Scientist: The target is an ATP-hydrolyzing DNA topoisomerase from Microbacterium, possibly just one domain of it, and the binder is a nanobody.

Target sequence: MTEKQNLQGRRWLLGITLMAAEQASRVLEVCASVEGDDAALNRALCEEFDINPIDAEVVLSLQVRRFTPASIARMRSELAEMERRIELVEEH

Starting nanobody: EVQLVESGGGLVQPGGSLRLSCTASGMISGLQRMGWYRQAPGNQRELAATISGFGYTDYADSVKGRFTISRDKNTVYLQMNSLKPEDTAVYYCHLEIRDDSGIFYDYWGQGTQVTVSS

Folding the sequences together gives this model.
């Protein structure tokens, strides 16, 4: 796995986390509405947010402490920093 | 195979505006980012603007407040206002995809020339 691939993976994880944290009420509403097993919940999240099953598992594993305005602000700053890091690696 | 089709470049006077567009063809799954990079003669290619698959934007400091990136499905737009001679460059459309195995792929357009001159 290249340095760029590793950084892109970290950005992906941060991006999914940020998306879910900024839409926490929608995530919880989906969870509350599902009557089936974990597979049904994963499918419901995929449908609601137009994401793939792997992304949905990231959403399902989030700790609710991520949903605070302070955590969201930090994640946005980290995402911007990751953009710069990836650009620097790409130039080498 | 993903292909990018760019349009909207050209010659414009300082203070003018241009709108670039870029459409990604094919079935796109795992979209992470679309964006615009630019390269002036004698310089390295640099980021101008990006928009994530979820709508998060990022801009180079030199274009903030003047450029606006937006996305409609597989098409990305760059609205460039208050253009300056220093914005003269070839603008490249960029697309980043993550596949089901977690491997990232970057796709680049052929580039479109933007020239800002009196």
């Amino acid at each position: 796995m290249t340095e760029k691939q590793n950084l892109q993976g970290r950005r992906w994880l941060l991006g999914i986390t940020l998306m879910a944290a900024e839409q926490a009420s929608r995530v919880l509403e989906v969870c509350a509405s599902v009557e089936g097993d974990d597979a049904a919940l994963n499918r419901a999240l995929c449908e609601e947010f137009d994401i793939n099953p792997i992304d949905a598992e990231v959403v399902l594993s989030l700790q609710v402490r991520r949903f605070t305005p302070a955590s969201i602000a930090r994640m946005r700053s980290e995402l911007a920093e990751m953009e710069r890091r990836i650009e620097l690696v790409e130039e080498h | 195979e993903v292909q990018l089709v760019e349009s909207g470049g050209g010659l414009v006077q300082p203070g003018g505006s241009l709108r670039l567009s870029c459409t990604a063809s094919g079935m796109i799954s795992g979209l992470q980012r679309m964006g615009w990079y630019r390269q002036a003669p004698g310089n390295q290619r640099e980021l101008a603007a990006t928009i994530s698959g979820f709508g998060y934007t990022d801009y180079a400091d030199s274009v903030k407040g003047r450029f606006t990136i937006s996305r409609d499905k597989n098409t990305v737009y760059l609205q460039m206002n208050s253009l300056k001679p220093e914005d003269t460059a070839v603008y490249y459309c960029h697309l980043e995809i993550r596949d089901d195995s977690g491997i990232f792929y970057d796709y680049w357009g052929q580039g479109t020339q933007v020239t800002v001159s009196s």

Where is the site?

Colleague: It is mostly helical. The target's N-terminal helix offers K4, Q8, R11 and a hydrophobic patch around W12, while its C-terminal helix presents acidic E83 and E87. Numbering is sequential along each chain, with no antibody scheme. All structures and binding outcomes here are computer predictions rather than measurements.

Scientist: Each step mutates the reference, our best nanobody so far. If I introduce D58→Y in CDR2, does predicted binding go down?

Colleague: No, it goes up. The aspartate only grazes target E83, whereas tyrosine packs against target A80 and E83. Replacing a negative charge beside a glutamate with a broad ring probably helps. The framework also adjusts: binder Y37 moves its hydrogen bond from target E87 to E90, and binder L47 gains a backbone hydrogen bond to E87. This becomes the reference.

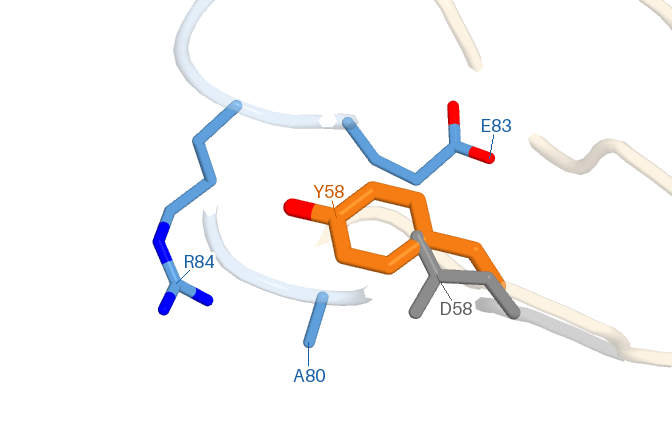
D58→Y near target A80, E83 and R84, with the old side chain gray, the new one orange and target residues blue. In every panel, a dashed line is a polar contact in that particular model; some don't hold up in repeat predictions, and the text doesn't count them.

Scientist: Could you check whether Y56→S/Y58→H/F104→D gives the target a stronger predicted partner than the reference?

Colleague: No, a far weaker one, with no reliable docking position. In the reference, CDR2's Y56 rests on target L79, Y58 on A80 and E83, and CDR3's F104 on Q5, Q8, G9 and W12. All three become smaller and more polar, which plausibly costs packing, but their effects can't be separated.

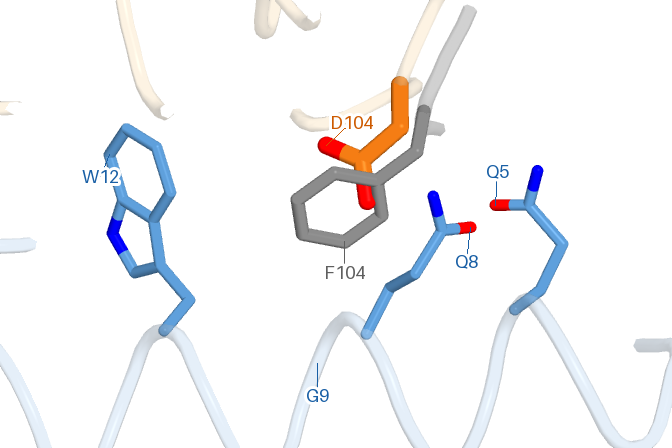
F104→D, laid onto the reference pose, with target Q5, Q8, G9 and W12.

Scientist: Tell me whether the Y56→I variant gains or loses modelled affinity.

Colleague: It loses affinity. Isoleucine trades tyrosine's contact with target L79 for G15, L18 and M19, while binder Y37 and L47 lose contacts with the C-terminal helix. The new hydrophobic packing looks reasonable, but tyrosine's longer reach may seat the nanobody better.

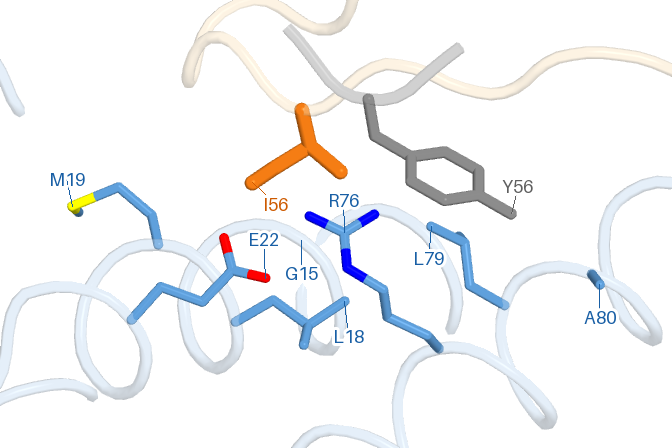
Y56→I with target G15, L18, M19, E22, R76, L79 and A80.

Scientist: If I introduce S29→F/R33→Y/Y58→D, does computed binding go down?

Colleague: Yes, it drops sharply. CDR1 position 29 makes no lasting contact either way. Nearby, tyrosine at 33 packs on target R11 and E83 but cannot keep arginine's salt bridge to E83. Position 58 loses target A80 and returns a negative charge beside E83. Both changes plausibly hurt, though their shares are unclear.

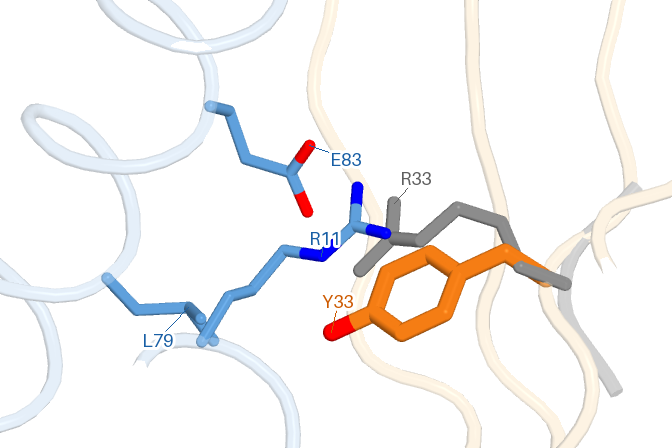
R33→Y with target R11, L79 and E83.

Scientist: Does T50→G/Y58→D/F104→N make a stronger predicted partner?

Colleague: No, a much weaker one, without a dependable pose. CDR2's T50 only brushes target E83, but the other mutations remove rings that pack on opposite helices of the site. Lost packing is a likely cause, although I can't single out one mutation.

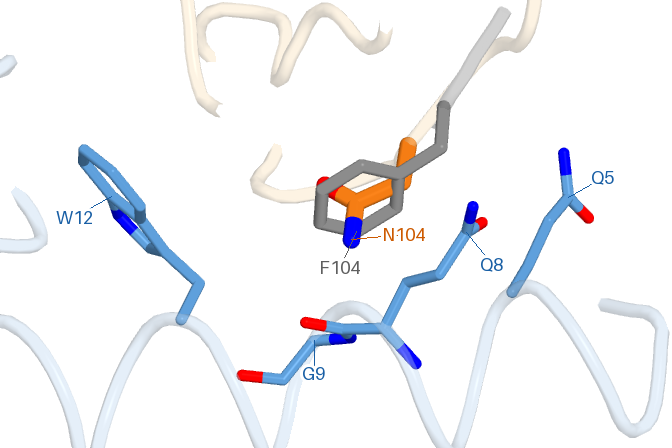
F104→N with target Q5, Q8, G9 and W12.

Scientist: Tell me whether R33→Y alone gains or loses predicted affinity.

Colleague: It loses affinity. Tyrosine still lies against target R11, but the salt bridge to E83 disappears and the nanobody shifts. Arginine's attraction to E83 seems worth the cost of sitting near positively charged R11.

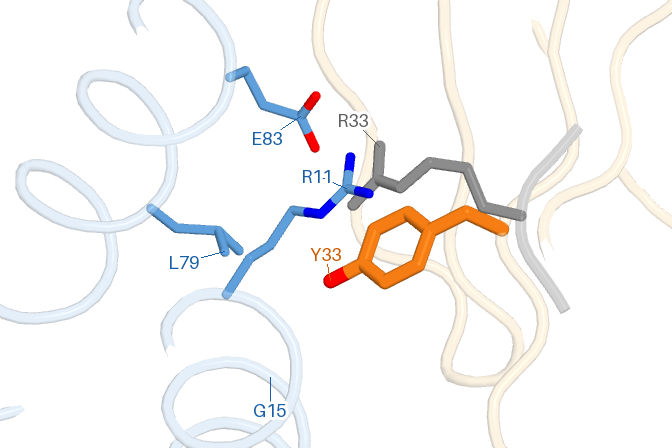
R33→Y with target R11, G15, L79 and E83.

Scientist: And if I introduce F104→W, does modelled binding go down?

Colleague: Yes, it drops. Tryptophan keeps the backbone hydrogen bond to target Q5 and packs on the same Q5, Q8, G9 and W12, so the contacts don't explain the loss. The larger ring may simply fit less comfortably.

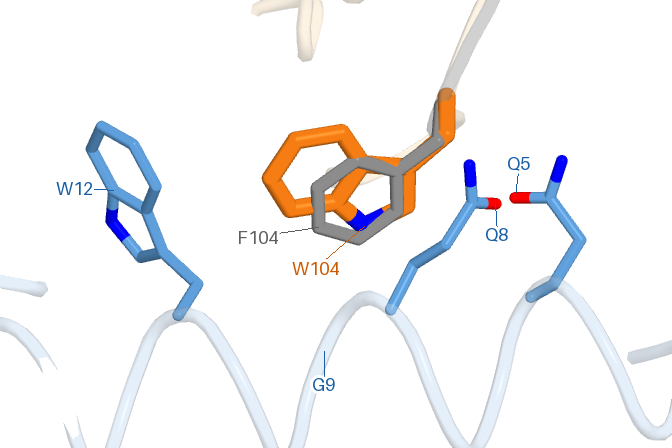
F104→W with target Q5, Q8, G9 and W12.

Scientist: Could you check whether Y58→F gives a stronger predicted partner?

Colleague: No, a roughly equivalent one. Phenylalanine packs on target A80 and E83 as tyrosine does, suggesting that the hydroxyl adds little. Binder Y37 and L47 lose hydrogen bonds, while binder D106 no longer sits close to the like charge of target E90. The reference keeps Y58.

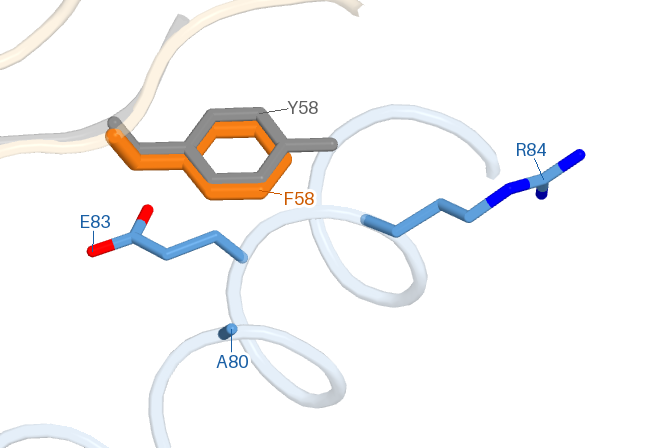
Y58→F with target A80, E83 and R84.

Scientist: Tell me whether R98→P, in CDR3, gains or loses computed affinity.

Colleague: It loses a great deal, and no convincing pose emerges. The reference's arginine packs on target W12 and forms a salt bridge with target D55. Proline has neither that reach nor that charge, and it may also distort the loop.

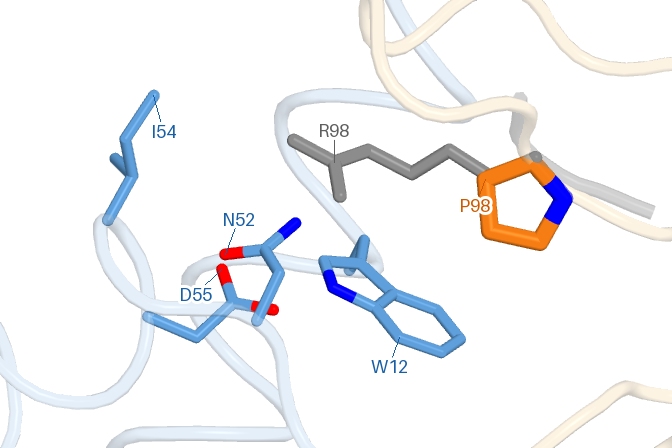
R98→P with target W12, N52, I54 and D55.

Scientist: If I introduce Y58→V, does predicted binding go down?

Colleague: Yes, it drops. Valine touches target L79 and E83 instead of A80 and E83, and binder Y56 loses L79. Binder Y37 also loses its hydrogen bond to target E90, though new ones form elsewhere. A short, branched side chain probably covers this helix less well than a long or broad one.

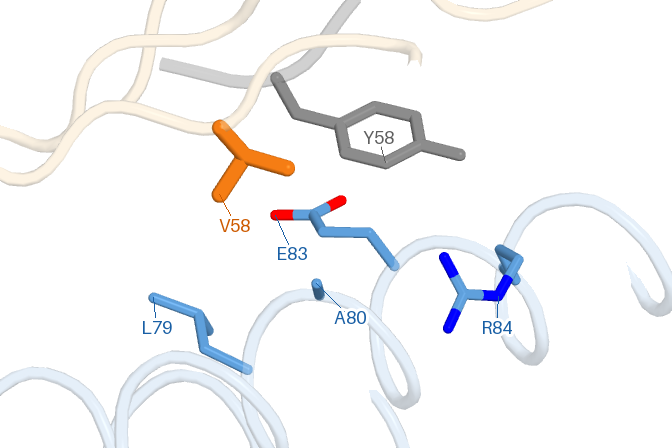
Y58→V with target L79, A80, E83 and R84.

Scientist: Does E96→H, in CDR3, make a stronger modelled partner?

Colleague: No, a far weaker one, whose placement is uncertain. The glutamate packs against target Q8, hydrogen bonds to it and forms a salt bridge with target R11. Histidine can hydrogen bond but has no negative charge, so the pairing with R11 is probably important.

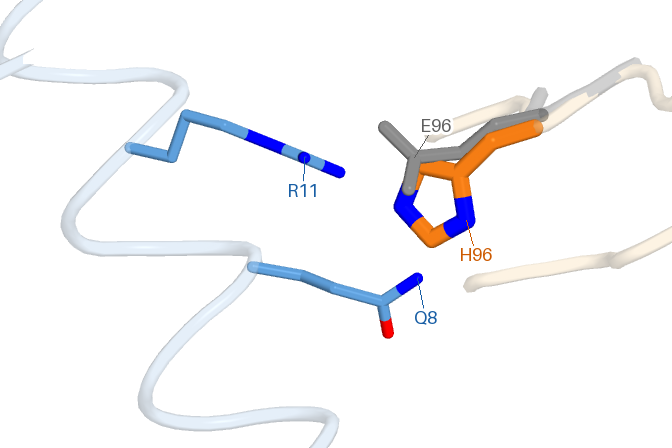
E96→H, laid onto the reference pose, with target Q8 and R11.

Scientist: Tell me whether Y56→K gains or loses predicted affinity.

Colleague: It loses affinity. Lysine forms a salt bridge with target E22, but it also approaches positively charged target R76 and gives up packing on L79. Together with the isoleucine result, this suggests that the position suits tyrosine's broad, uncharged ring.

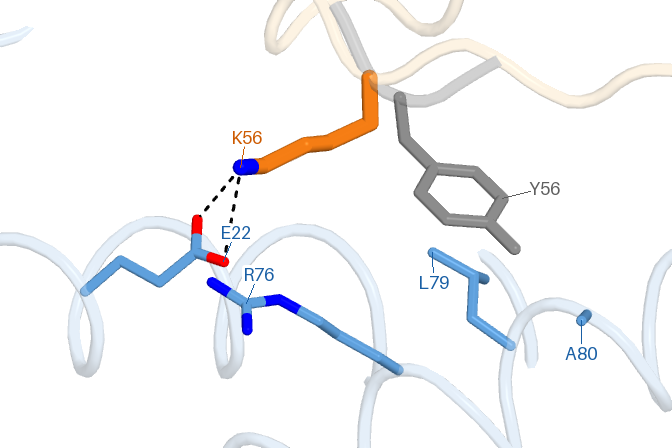
Y56→K with target E22, R76, L79 and A80.

Scientist: If I introduce E96→W/R98→H/F104→T, does computed binding go down?

Colleague: Yes, steeply, and the nanobody has no trustworthy pose. These mutations remove the charges that pair with target R11 and D55, along with the ring against W12. Much of CDR3's contact surface changes together, so no single mutation takes the blame.

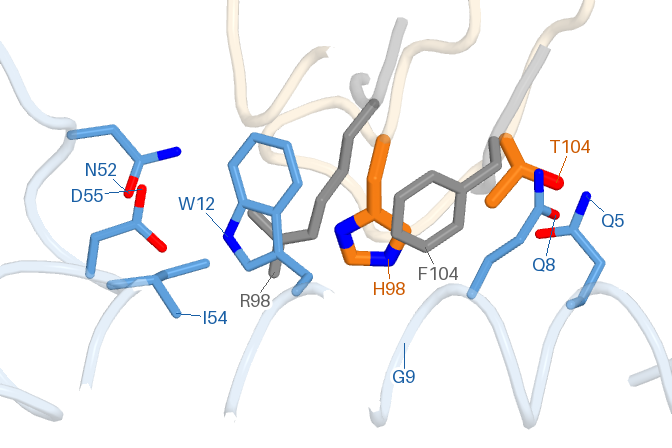
R98→H/F104→T, laid onto the reference pose, with target Q5, Q8, G9, W12, N52, I54 and D55.

Scientist: Could you check whether R98→S gives a stronger predicted partner?

Colleague: No, a much weaker one, again without a reliable pose. Serine lacks proline's backbone restrictions, so loop distortion is unlikely to explain both results. More probably, both miss arginine's long, positive side chain, which reaches target W12 and D55.

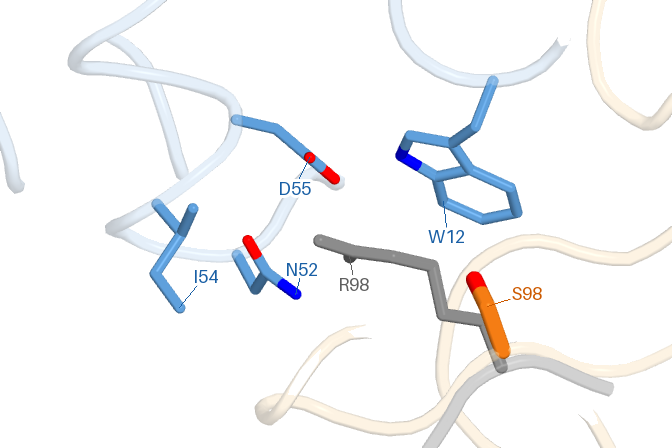
R98→S, laid onto the reference pose, with target W12, N52, I54 and D55.

Scientist: Tell me whether R33→K gains or loses modelled affinity.

Colleague: It gains affinity. Lysine remains near target R11 but packs on E83 instead, keeping that salt bridge and adding another to E87. Binder Y37 moves its hydrogen bond back from target E90 to E87, and binder L47 loses its backbone bond. Unlike tyrosine, lysine retains the positive charge, and it seems to place it better among the glutamates. This is the new reference.

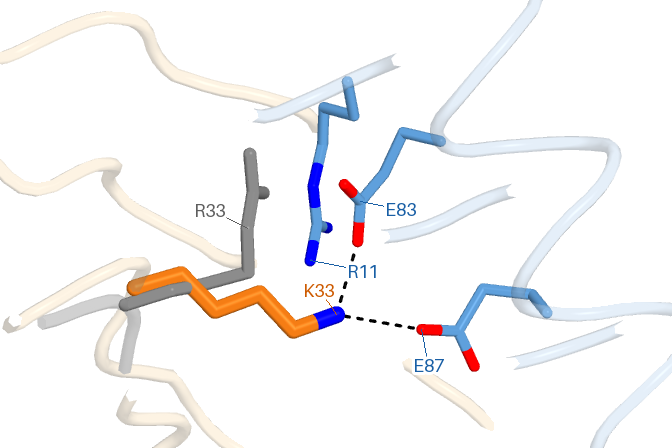
R33→K with target R11, E83 and E87.

Scientist: If I introduce L31→I/T50→N/Y58→R, does predicted binding go down?

Colleague: No, it goes up. CDR1 position 31 has no steady contact before or after. Where threonine only brushes target E83, asparagine hydrogen bonds to E87. Arginine at 58 gives up tyrosine's packing on target A80 and R84, but lies along E83 and E87 and forms a salt bridge with E87. Binder K33 loses its own bridge to E87, and binder Y37 moves to target E90 and E91. Length and positive charge plausibly suit this acidic helix, but the gain belongs to the three mutations together, and all carry forward.

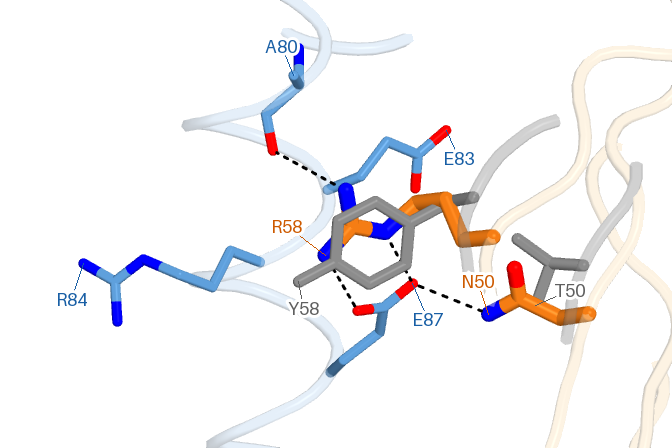
T50→N/Y58→R with target A80, E83, R84 and E87.

Scientist: Which design is best overall?

Colleague: That last one, which is L31→I/R33→K/T50→N/D58→R relative to the start. Its predicted binding is far better than the starting nanobody's, and its interface is modelled with confidence.

Final nanobody: EVQLVESGGGLVQPGGSLRLSCTASGMISGIQKMGWYRQAPGNQRELAANISGFGYTRYADSVKGRFTISRDKNTVYLQMNSLKPEDTAVYYCHLEIRDDSGIFYDYWGQGTQVTVSS

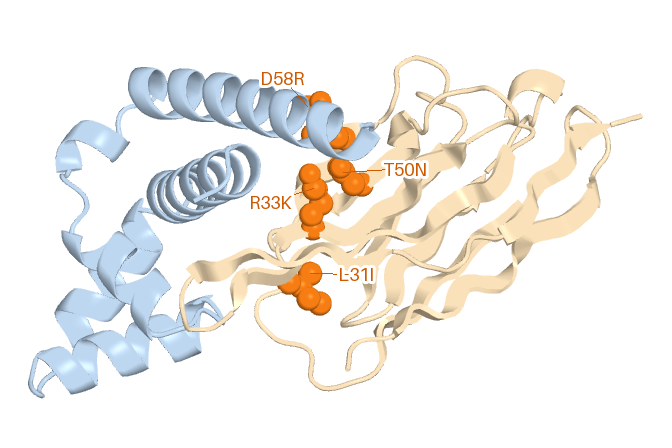
The final complex, with the target pale blue, the binder pale orange and side chains that differ from the start as orange spheres.

Scientist: So what does this target want from a binder?

Colleague: On the N-terminal helix, the predictions favor keeping CDR3 as it is: acidic E96 for target Q8 and R11, long, positive R98 against W12, and phenylalanine at 104 across Q5, Q8, G9 and W12. CDR2 adds aromatic packing, with Y56 on target L18 and hydrogen bonded to E22. Binder F54 covers target G15, I16, M19 and I51, and binder D106 pairs with target K4, though neither is varied here.

On the acidic C-terminal helix, they favor positive charges and hydrogen bond donors. Binder K33 pairs with target E83 and E90, N50 and R58 meet E87, and framework Y37 bonds to E90. An aromatic ring also serves at 58.

They argue against aspartate or valine at 58, tyrosine at 33, isoleucine or lysine at 56, and tryptophan at 104. Among single mutations, the largest predicted losses come from replacing the charged side chains at 96 and 98.